# An antibody Fv against the HotDog domain of human acetyl-coenzyme A thioesterase

The binder covered a stretch of beta strands and adjoining loops on the HotDog ACOT-type domain of human acetyl-coenzyme A thioesterase, a surface that mixed exposed hydrophobic side chains with charged ones.

Target sequence: APGEVVMSQAIQPAHATARGELSAGQLLKWIDTTACLAAEKHAGVSCVTASVDDIQFEETARVGQVITIKAKVTRAFSTSMEISIKVMVQDMLTGIEKLVSVAFSTFVAKPVG

Starting Fv: VH: QVQLQESGPGLVKPSETLSLTCTVSGFYVDEYFYHWVRQAPGKGLEWLGVIFRGGGTKYNTPFTSRLTISVDTSKNQFSLKLSSVTAADTAVYYCAREEKRYFDHWGQGTLVTVSS VL: EIVLTQSPDFQSVTPKEKVTITCRASQSIVRYLHWYQQKPDQSPKLLIKHASTLESGIPSRFSGSGSGTDFTLTINSLEAEDAATYYCQQGLDLPFTFGQGTKLEIK

Backbone model:
């Protein structure tokens, strides 16, 4: 999709808790990285995270699955923008996808010059 | 206490421009996102558009060619202009304040009738 | 555009009874579903935000539940003042959209 940034990650033991579930911290790091790329693609300049405005979790993801994170600008302002992030998990053997999380974050473009 | 109050003419002739103003008190107009929503007589609610902090706007698809939403921070007001109106634009028009993707405050609404 | 379908369109109910109104979204909106009450000749009033969070000042007989595509507004012991039209609204994507409304009347 235009303006959308997509990141995919195979979930490995280093990303997971002792129970084999993707840690929330790791997921949040990937969400922020993907959102920043979407903001920078939109703004054409470096951007910084101003806030994580909301995040909701629907499902957990586990080692052996692939997570796909899609981020896009959903509301644009003068020097800032809201990024919508959708996180899906897929079992590669069955092809089944499930919604893991939806998040909204605000990024600010750094001043030029 | 936050209050929103719509004002403007209650009668507009077909093909003319409907113009309404929402006066915000209790908060600064540039600290929140403000929307226009309308309701034709006996019908449901229809979202028209929003003005964001910094002056950017987004309009519902059927209205993109006819709708302008603007803000006047010195008067703590935001406004709606809808051009080329027809009888189908007869409705109660509400301004509303958005808090985290829901509307926590609404104006009282103003009926605008499009008639010859 | 995300379409919200409410059920029923109309319900006539007896005071003190439990009332259930549903809202179904055409795609997942997670918990970005909000409920409003509108009495005749009045503006809408927020009841429930984010599917289940009661707005300050709203009586505890109102509750909301659901996530994803299926949502429910419940009035546990209907009072006469609850006669009104109820709307759901999704806040996930612009354009924000509303359900067609559910009118409650008192028998």
């Amino acid at each position: 999709a235009p303006g959308e940034v997509v990141m995919s990650q195979a979930i490995q033991p280093a990303h997971a808790t002792a129970r084999g579930e993707l840690s929330a911290g790791q997921l949040l790091k990937w969400i922020d990285t993907t959102a920043c790329l979407a903001a920078e693609k939109h703004a054409g300049v470096s951007c910084v995270t101003a806030s994580v405005d909301d995040i909701q979790f629907e499902e957990t993801a586990r080692v052996g699955q692939v997570i796909t994170i899609k981020a896009k600008v959903t509301r644009a302002f003068s020097t800032s923008m809201e990024i919508s992030i959708k996180v899906m998990v897929q079992d590669m053997l069955t092809g089944i996808e499930k919604l893991v999380s939806v998040a909204f974050s605000t990024f600010v473009a750094k001043p030029v010059g | 206490q936050v209050q929103l109050q719509e004002s403007g003419p209650g009668l507009v002739k077909p093909s003319e421009t409907l113009s309404l103003t929402c006066t915000v008190s209790g908060f600064y107009v540039d600290e929140y996102f403000y929307h226009w929503v309308r309701q034709a007589p006996g019908k449901g609610l229809e979202w028209l558009g929003v003005i964001f902090r910094g002056g950017g706007t987004k309009y519902n698809t059927p209205f993109t060619s006819r709708l302008t939403i603007s803000v006047d921070t010195s008067k703590n007001q935001f406004s709606l202009k809808l051009s080329s109106v027809t009888a189908a634009d007869t409705a109660v028009y509400y301004c509303a304040r958005e808090e985290k993707r829901y509307f926590d405050h609404w104006g009282q609404g103003t009926l605008v009738t499009v008639s010859s | 555009e995300i379409v919200l379908t409410q059920s029923p369109d109309f319900q006539s109910v007896t005071p003190k009874e439990k009332v259930t109104i549903t809202c179904r979204a055409s795609q997942s909106i997670v918990r970005y579903l909000h409920w409003y009450q509108q009495k005749p000749d009045q503006s809408p009033k927020l009841l429930i935000k984010h599917a289940s969070t009661l707005e300050s000042g709203i009586p505890s007989r109102f509750s909301g539940s659901g996530s994803g595509t299926d949502f429910t507004l419940t009035i546990n012991s209907l009072e006469a003042e609850d006669a009104a039209t109820y709307y759901c609204q999704q806040g996930l994507d612009l354009p924000f959209t509303f359900g067609q409304g559910t009118k409650l009347e008192i028998k």

Numbering runs sequentially along each chain, not by an antibody scheme. Binder residues are marked heavy or light, and all others belong to the target. All structures were modeled, so every effect on binding is a prediction rather than a measurement.

At the start, heavy F33 and F52 lay against the target's R75 and F77, while heavy E98 formed a salt bridge with R75 and heavy R101 with E82. The light chain covered D54, Q56, V102 and F104. Each variant was made from the parent sequence, meaning the best design up to that point, and compared with it.

## Variant 1

The heavy swaps were F to L at position 52 and G to Y at 54, and the light swaps V to H at 30 and F to Q at 96. Heavy F52 had rested on R75 and F77, and light V30 on Q56 and V102. Light F96 had grazed R75, while heavy G54 had no steady partner.

With these swaps, the binder's predicted hold loosened. No reliable pose emerged to show which was responsible, and the starting design remained the parent sequence.

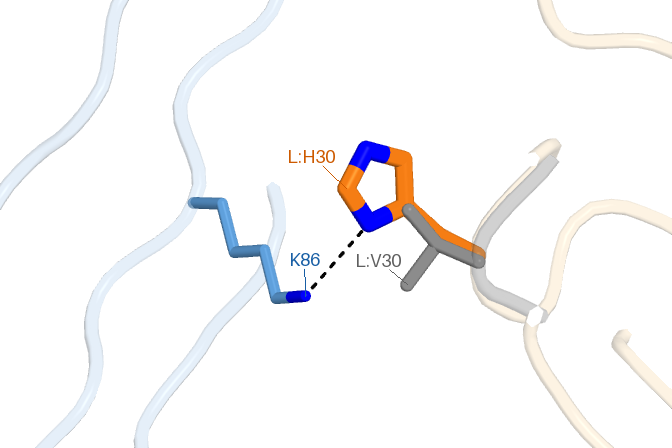
Light V to H at position 30 near target K86, with the old binder laid onto the new pose, the old side chain gray, the new one orange and the target blue. Dashes in these pictures mark polar contacts in a single prediction; some don't hold up in repeat predictions, and the text doesn't count them.

## Variant 2

The heavy chain took Y to W at position 34 and F to Y at 52, and the light chain I to L at 29 and V to F at 30. Only heavy F52 (on R75 and F77) and light V30 (on Q56 and V102) had made steady contacts.

The complex was predicted to form more readily, and all four swaps were carried forward. Light F30 kept the valine's partners and also reached E58, L99 and S101, while heavy Y52 packed as before. Light S67 gained a hydrogen bond to E58, although light Y32 left D54 and light L92 left F104. The ring's broader coverage of the strand plausibly helped, but no swap was isolated.

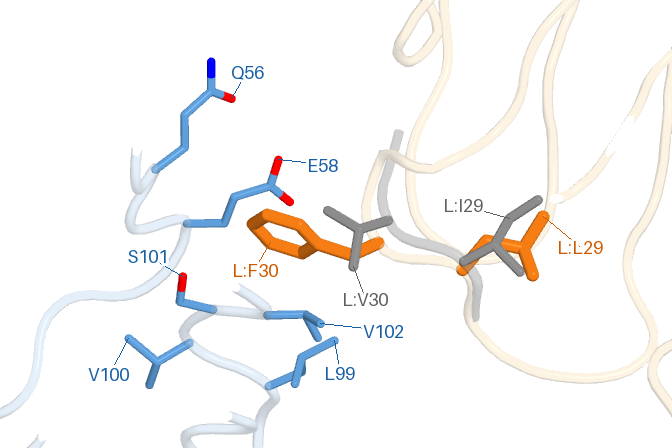
Light V to F at position 30 and I to L at 29, with target Q56, E58 and L99 through V102.

## Variant 3

Heavy G to S at position 56 and F to L at 103 accompanied light F to V at 30 and S to T at 52. Only light F30 had engaged the target, across Q56, E58, L99, S101 and V102.

The computed verdict was a large loss, and the swaps were dropped. The pose was uncertain, so reduced coverage at light 30 was only a possible cause.

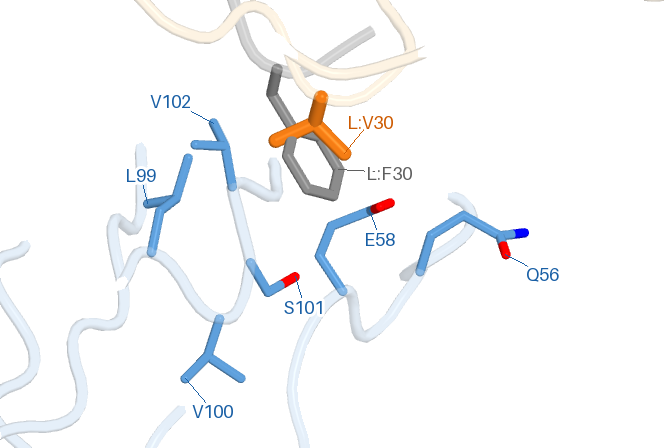
Light F to V at position 30, with target Q56, E58 and L99 through V102.

## Variant 4

This variant combined heavy Y to H at position 32 and F to D at 33 with light F to V at 30 and F to Y at 96. Heavy F33 had leaned on R75 and F77, and light F30 on its patch around L99. The others had no steady contact.

With all four present, the hold was expected to loosen, so the parent sequence stayed. Heavy D33 formed a salt bridge with R75, and light Y96 a hydrogen bond. Light V30 gained a backbone hydrogen bond with E58 but missed L99 and V102, heavy Y52 left F77, and heavy R53 approached the like-charged R75. Lost packing and repulsion may have outweighed the new polar contacts.

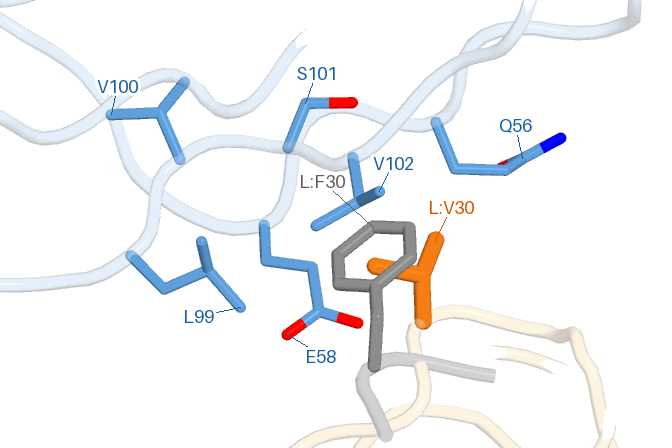
Light F to V at position 30 beside target Q56, E58, L99, S101 and V102.

## Variant 5

The swaps were heavy F to D at position 33 and W to Y at 34, with light F to G at 30 and Y to F at 32. Heavy F33 had covered R75 and F77, and light F30 the L99 patch. Light Y32 had lain on V102 and F104, hydrogen bonding to the V102 backbone. Heavy W34 had no steady partner.

Following these swaps, predicted binding was greatly reduced, and none was kept. No dependable pose was found, but removing a ring and a bonding hydroxyl from one light-chain loop could have undermined its grip.

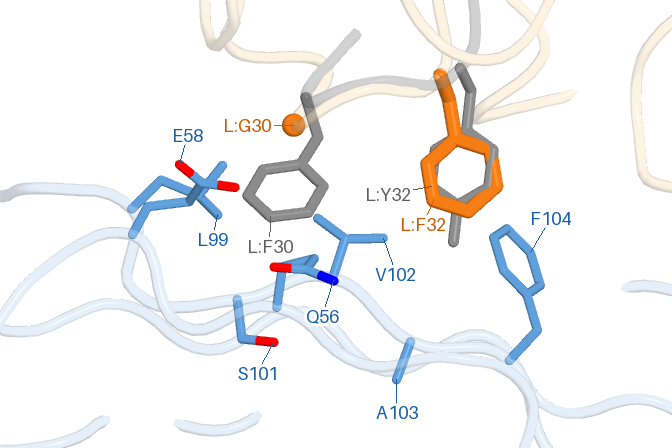
Light F to G at position 30 and Y to F at 32, with target Q56, L99, V102 and F104.

## Variant 6

Heavy Y to F at position 52 and G to A at 56 came with light F to V at 30 and F to Y at 96. The steady contacts had belonged to heavy Y52, on R75 and F77, and light F30, around L99.

With this set, the modeled hold loosened sharply, leaving the parent sequence in place. The binder could not be placed reliably, though suspicion again fell on the smaller side chain at light 30.

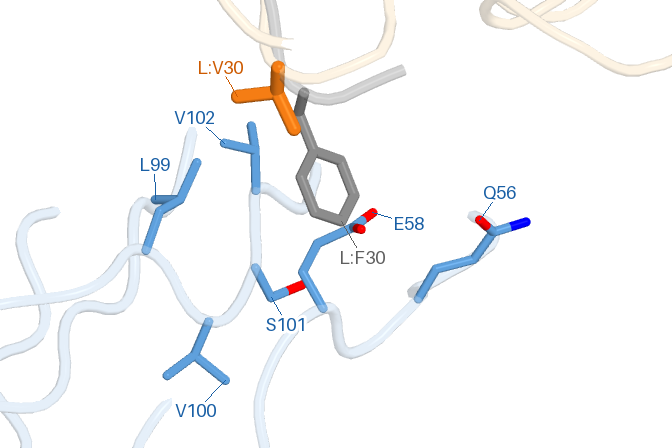
Light F to V at position 30 among target Q56, E58 and L99 through V102.

## Variant 7

The heavy chain took Y to Q at position 52, R to Y at 53 and R to F at 101, and the light chain F to Y at 30. Heavy Y52 had contacted R75 and F77, heavy R53 had brushed F77, and light F30 had covered the L99 patch. Heavy R101 had paired with E82 and lain on F104, close to R75.

The complex was predicted to form far less readily, and the variant was discarded. With several interface residues replaced and no trustworthy pose, the cause was unresolved.

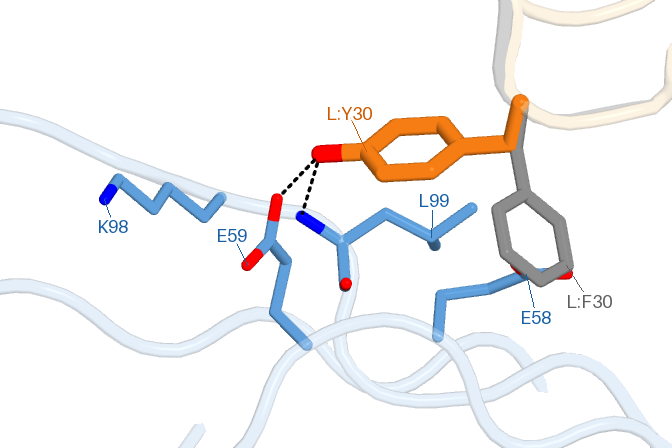
Light F to Y at position 30 near target E58, E59, K98 and L99, with the old binder laid onto the new pose.

## Variant 8

The only swap was heavy G to N at position 56, where glycine had made no steady contact.

The computed verdict was roughly neutral, and the parent sequence stayed. Heavy N56 just grazed A76. Heavy R53 replaced heavy Y52 against F77, heavy K100 paired with D53, and light F30 reached V100, evidently with little net effect.

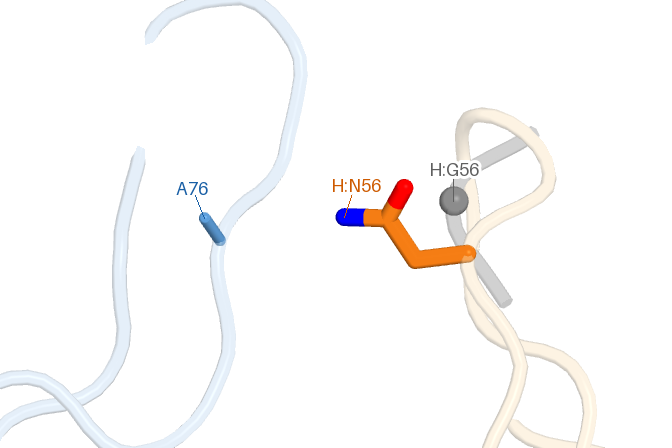
Heavy G to N at position 56 beside target A76.

## Variant 9

Heavy R to F at position 101 was made alone. The arginine had bridged to E82 and rested on F104, despite the like-charged R75 nearby.

With phenylalanine there, the hold was expected to loosen greatly, so arginine was retained. No convincing pose remained. A ring can pack but cannot form a salt bridge, so pairing with E82 probably mattered more than any repulsion from R75.

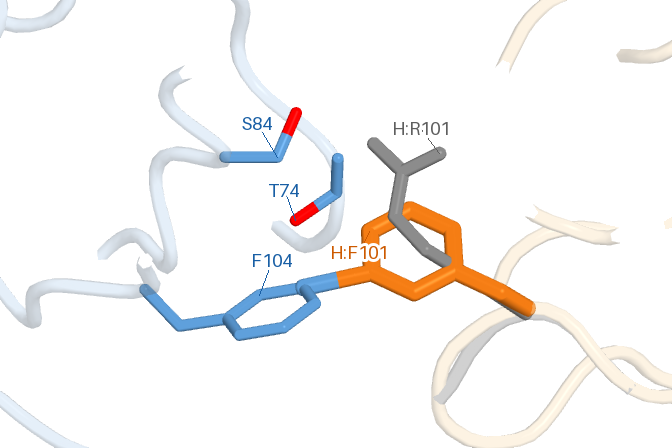
Heavy R to F at position 101 near target T74, S84 and F104, with the old binder laid onto the new pose.

## Variant 10

Heavy Y to W at position 52, K to N at 100 and R to Y at 101 joined light F to N at 30. Heavy Y52 had met R75 and F77, heavy K100 had skimmed D53, heavy R101 had engaged E82 and F104, and light F30 had spanned the L99 patch.

Following these swaps, computed binding fell steeply, and all were dropped. The pose was unreliable, but losing heavy R101 might have sufficed, given variant 9.

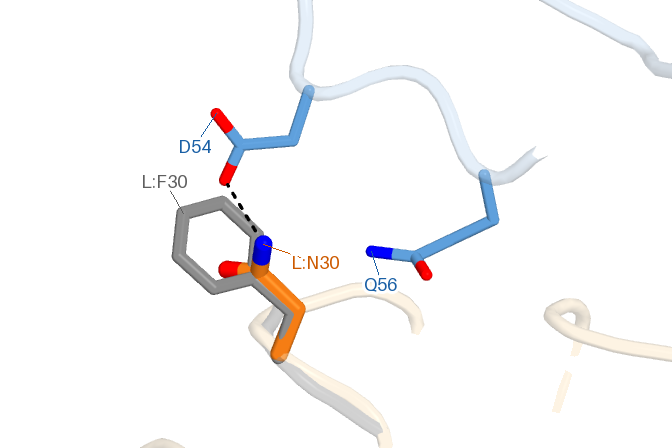
Light F to N at position 30 near target D54 and Q56, with the old binder laid onto the new pose.

## Variant 11

The light chain took L to E at position 94, in CDR-L3. The leucine had no steady contact with the target.

With this swap, the predicted hold tightened greatly, giving a new parent sequence. Light E94 formed a salt bridge with R75, and heavy K100 gained one with D53. Arginine's broad charged group can engage several carboxylates, so R75 likely had room for an acidic partner besides heavy E98.

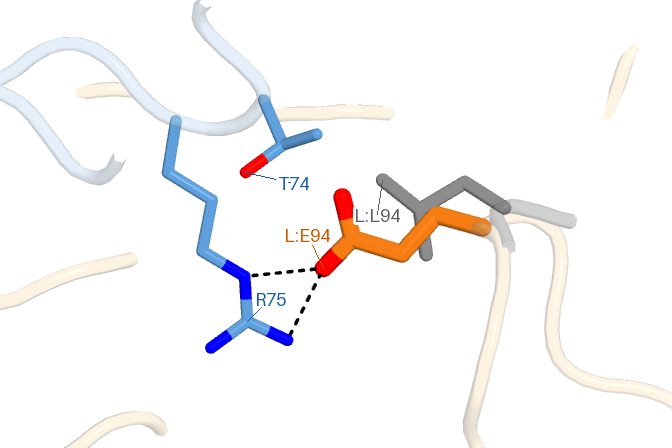
Light L to E at position 94, with target T74 and R75.

## Variant 12

Heavy F to D at position 33 came with light F to G at 30, Y to F at 32 and E to F at 94. Heavy F33 had touched R75 and F77, light F30 the L99 patch, and light Y32 both V102 and F104. Light E94 had paired with R75.

The complex was predicted to form less readily, and the parent sequence stood. Heavy D33 bridged to R75, but light F94 merely lay against it. Light G30 hardly reached L99, and light F32 kept its packing without the backbone hydrogen bond. The new salt bridge apparently could not repay the light chain's losses.

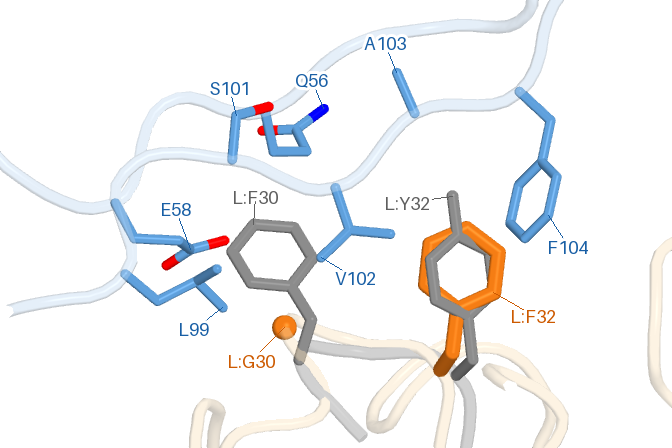
Light F to G at position 30 and Y to F at 32 beside target Q56, L99, V102 and F104.

## Variant 13

The swaps were heavy K to N at position 58 and R to Q at 101, with light S to N at 28 and Y to V at 32. Heavy K58 had grazed T74, and light S28 had grazed L99. Heavy R101 had held E82 and F104, and light Y32 had held V102 and F104.

The computed verdict was a large loss, so nothing was carried forward. No clear pose emerged, though glutamine's lack of charge fitted the earlier losses at heavy 101.

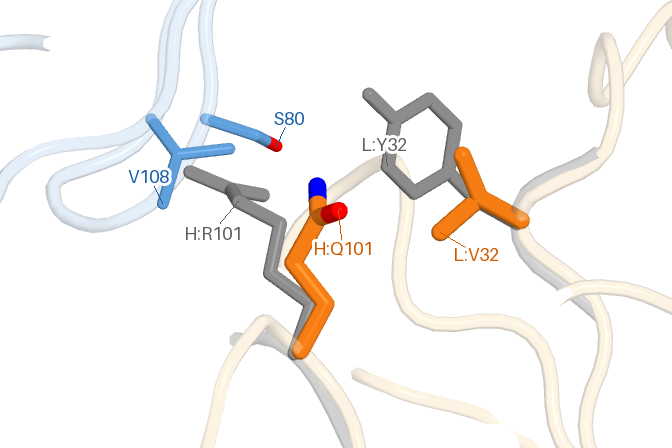
Heavy R to Q at position 101 and light Y to V at 32 near target S80 and V108, with the old binder laid onto the new pose.

## Variant 14

Heavy Y to F at position 52 removed the hydroxyl from a ring that had rested on R75 and F77.

With phenylalanine present, the hold was expected to stay about the same, and the parent sequence kept tyrosine. The ring met the same partners, although heavy K100 lost its bridge to D53. The hydroxyl seemed to contribute little.

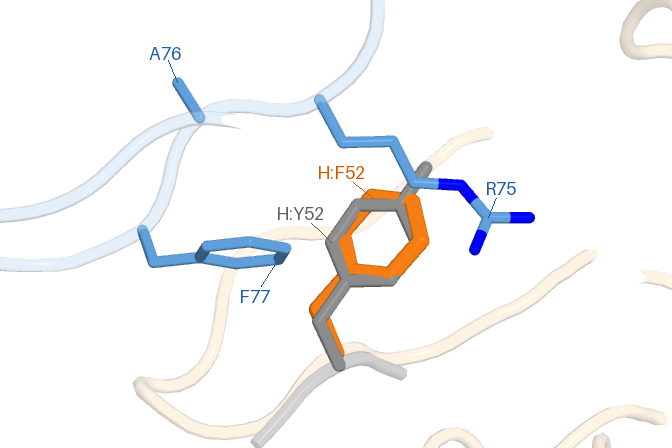
Heavy Y to F at position 52, with target R75, A76 and F77.

## Variant 15

The heavy chain took Y to S at position 28, F to D at 33 and G to N at 56, and the light chain D to E at 93. Only heavy F33 had made steady contact, with R75 and F77.

Following these swaps, predicted binding was slightly enhanced, and all four entered the parent sequence. Heavy D33 bridged to R75 and heavy N56 hydrogen bonded to the A76 backbone, while heavy K100 lost D53. The other new residues had no steady partners. Either new bond may have helped, and the earlier losses with heavy D33 may have reflected accompanying swaps, which always removed light F30.

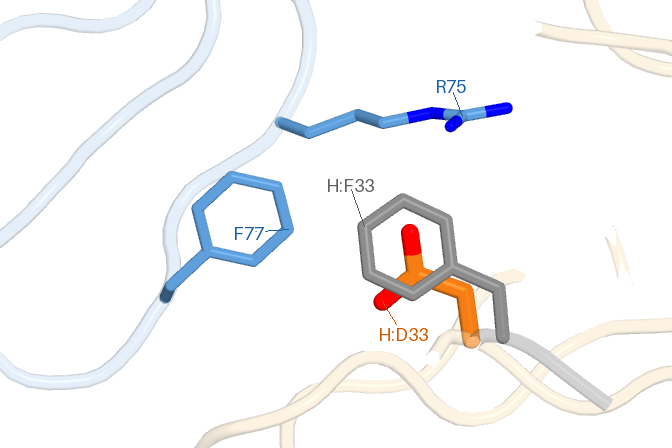
Heavy F to D at position 33, with target R75 and F77.

## Variant 16

Heavy D to I at position 33 and F to L at 103 accompanied light F to V at 30 and S to T at 52. Heavy D33 had paired with R75 and light F30 had covered the L99 patch, while the others lacked steady contacts.

With these swaps, the modeled hold loosened, and none was kept. Heavy I33 lay on F77 without a salt bridge, and light V30 reached only E58 and V102. Light Y32 and S67 lost their hydrogen bonds. Together these losses probably exceeded what light L92 gained against V102 and F104.

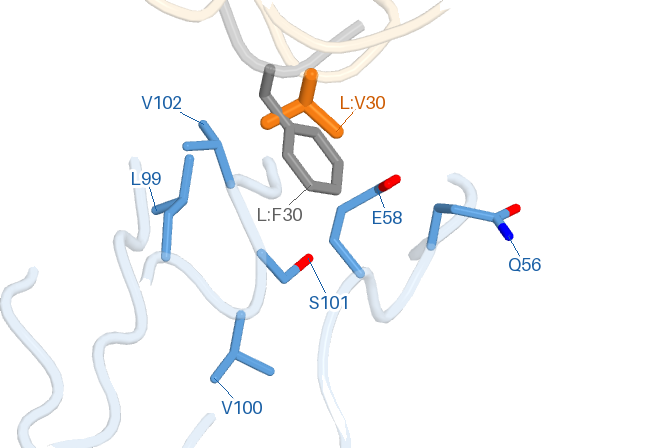
Light F to V at position 30 near target Q56, E58, L99 and V102.

## Variant 17

Heavy Y to E at position 52, N to H at 56 and R to L at 101 joined light F to Y at 30. Heavy Y52 had contacted R75 and F77, heavy N56 the A76 backbone, heavy R101 both E82 and F104, and light F30 the L99 patch.

The complex was predicted to form far less readily, so the parent sequence remained. The pose was too uncertain to interpret. Losing heavy R101 was again a likely contributor, obscuring any effect of light Y30.

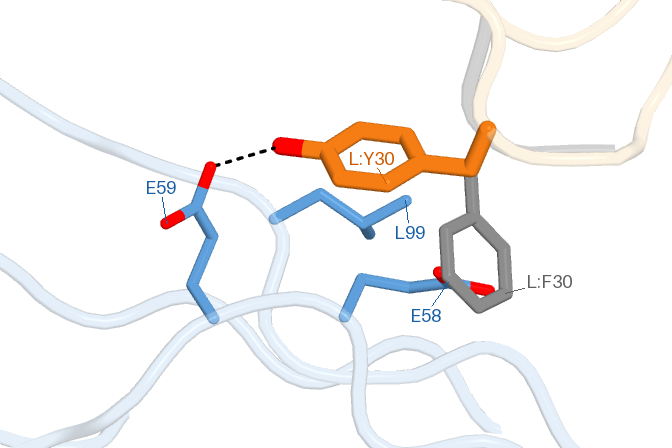
Light F to Y at position 30 near target E58, E59 and L99, with the old binder laid onto the new pose.

## Variant 18

The single swap was heavy R to V at position 53, where arginine had lain against F77.

The computed verdict was a large loss, and arginine stayed. The short, branched valine scarcely reached F77. Arginine's length and flat, charged tip may suit an aromatic neighbor, but this contact alone did not explain so large an effect.

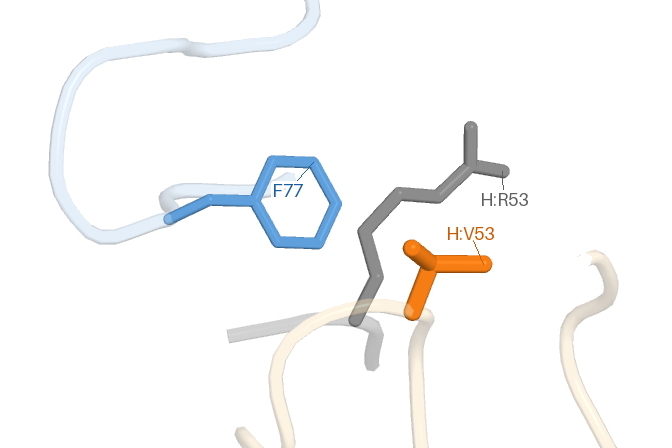
Heavy R to V at position 53 beside target F77.

## The resulting design

Variant 15 was the best overall, with predicted binding far better than the start. Its heavy chain carried Y to S at position 28, F to D at 33, Y to W at 34, F to Y at 52 and G to N at 56. Its light chain carried I to L at position 29, V to F at 30, D to E at 93 and L to E at 94.

Final Fv: VH: QVQLQESGPGLVKPSETLSLTCTVSGFSVDEYDWHWVRQAPGKGLEWLGVIYRGGNTKYNTPFTSRLTISVDTSKNQFSLKLSSVTAADTAVYYCAREEKRYFDHWGQGTLVTVSS VL: EIVLTQSPDFQSVTPKEKVTITCRASQSLFRYLHWYQQKPDQSPKLLIKHASTLESGIPSRFSGSGSGTDFTLTINSLEAEDAATYYCQQGLEEPFTFGQGTKLEIK

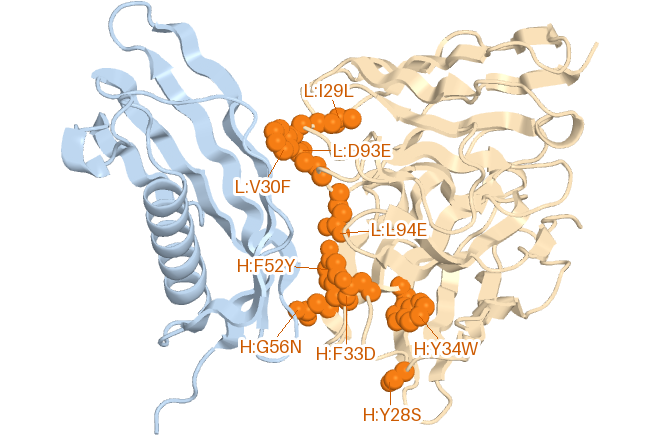
The whole final complex, with the target pale blue, the binder pale orange and side chains that differ from the start as orange spheres.

## What this target wants from a binder

The predictions favored acidic side chains around the target's R75. Light E94 had the clearest support, joining heavy E98, while heavy D33 came only within a slight, shared gain. They also favored arginine at heavy 101, facing E82 and F104, and at heavy 53, against F77. Either tyrosine or phenylalanine served at heavy 52. Heavy N56 could bond to the A76 backbone but was neutral alone.

Along the strand from L99 to F104, the favored designs placed aromatic rings: light F30 for broad coverage, and light Y32 for packing and a backbone hydrogen bond. Neither was tested in isolation.

The predictions argued against uncharged replacements for heavy R101 and against valine at heavy 53. Less directly, they argued against shrinking light F30 or giving up light Y32 or E94, even in exchange for new polar contacts with R75.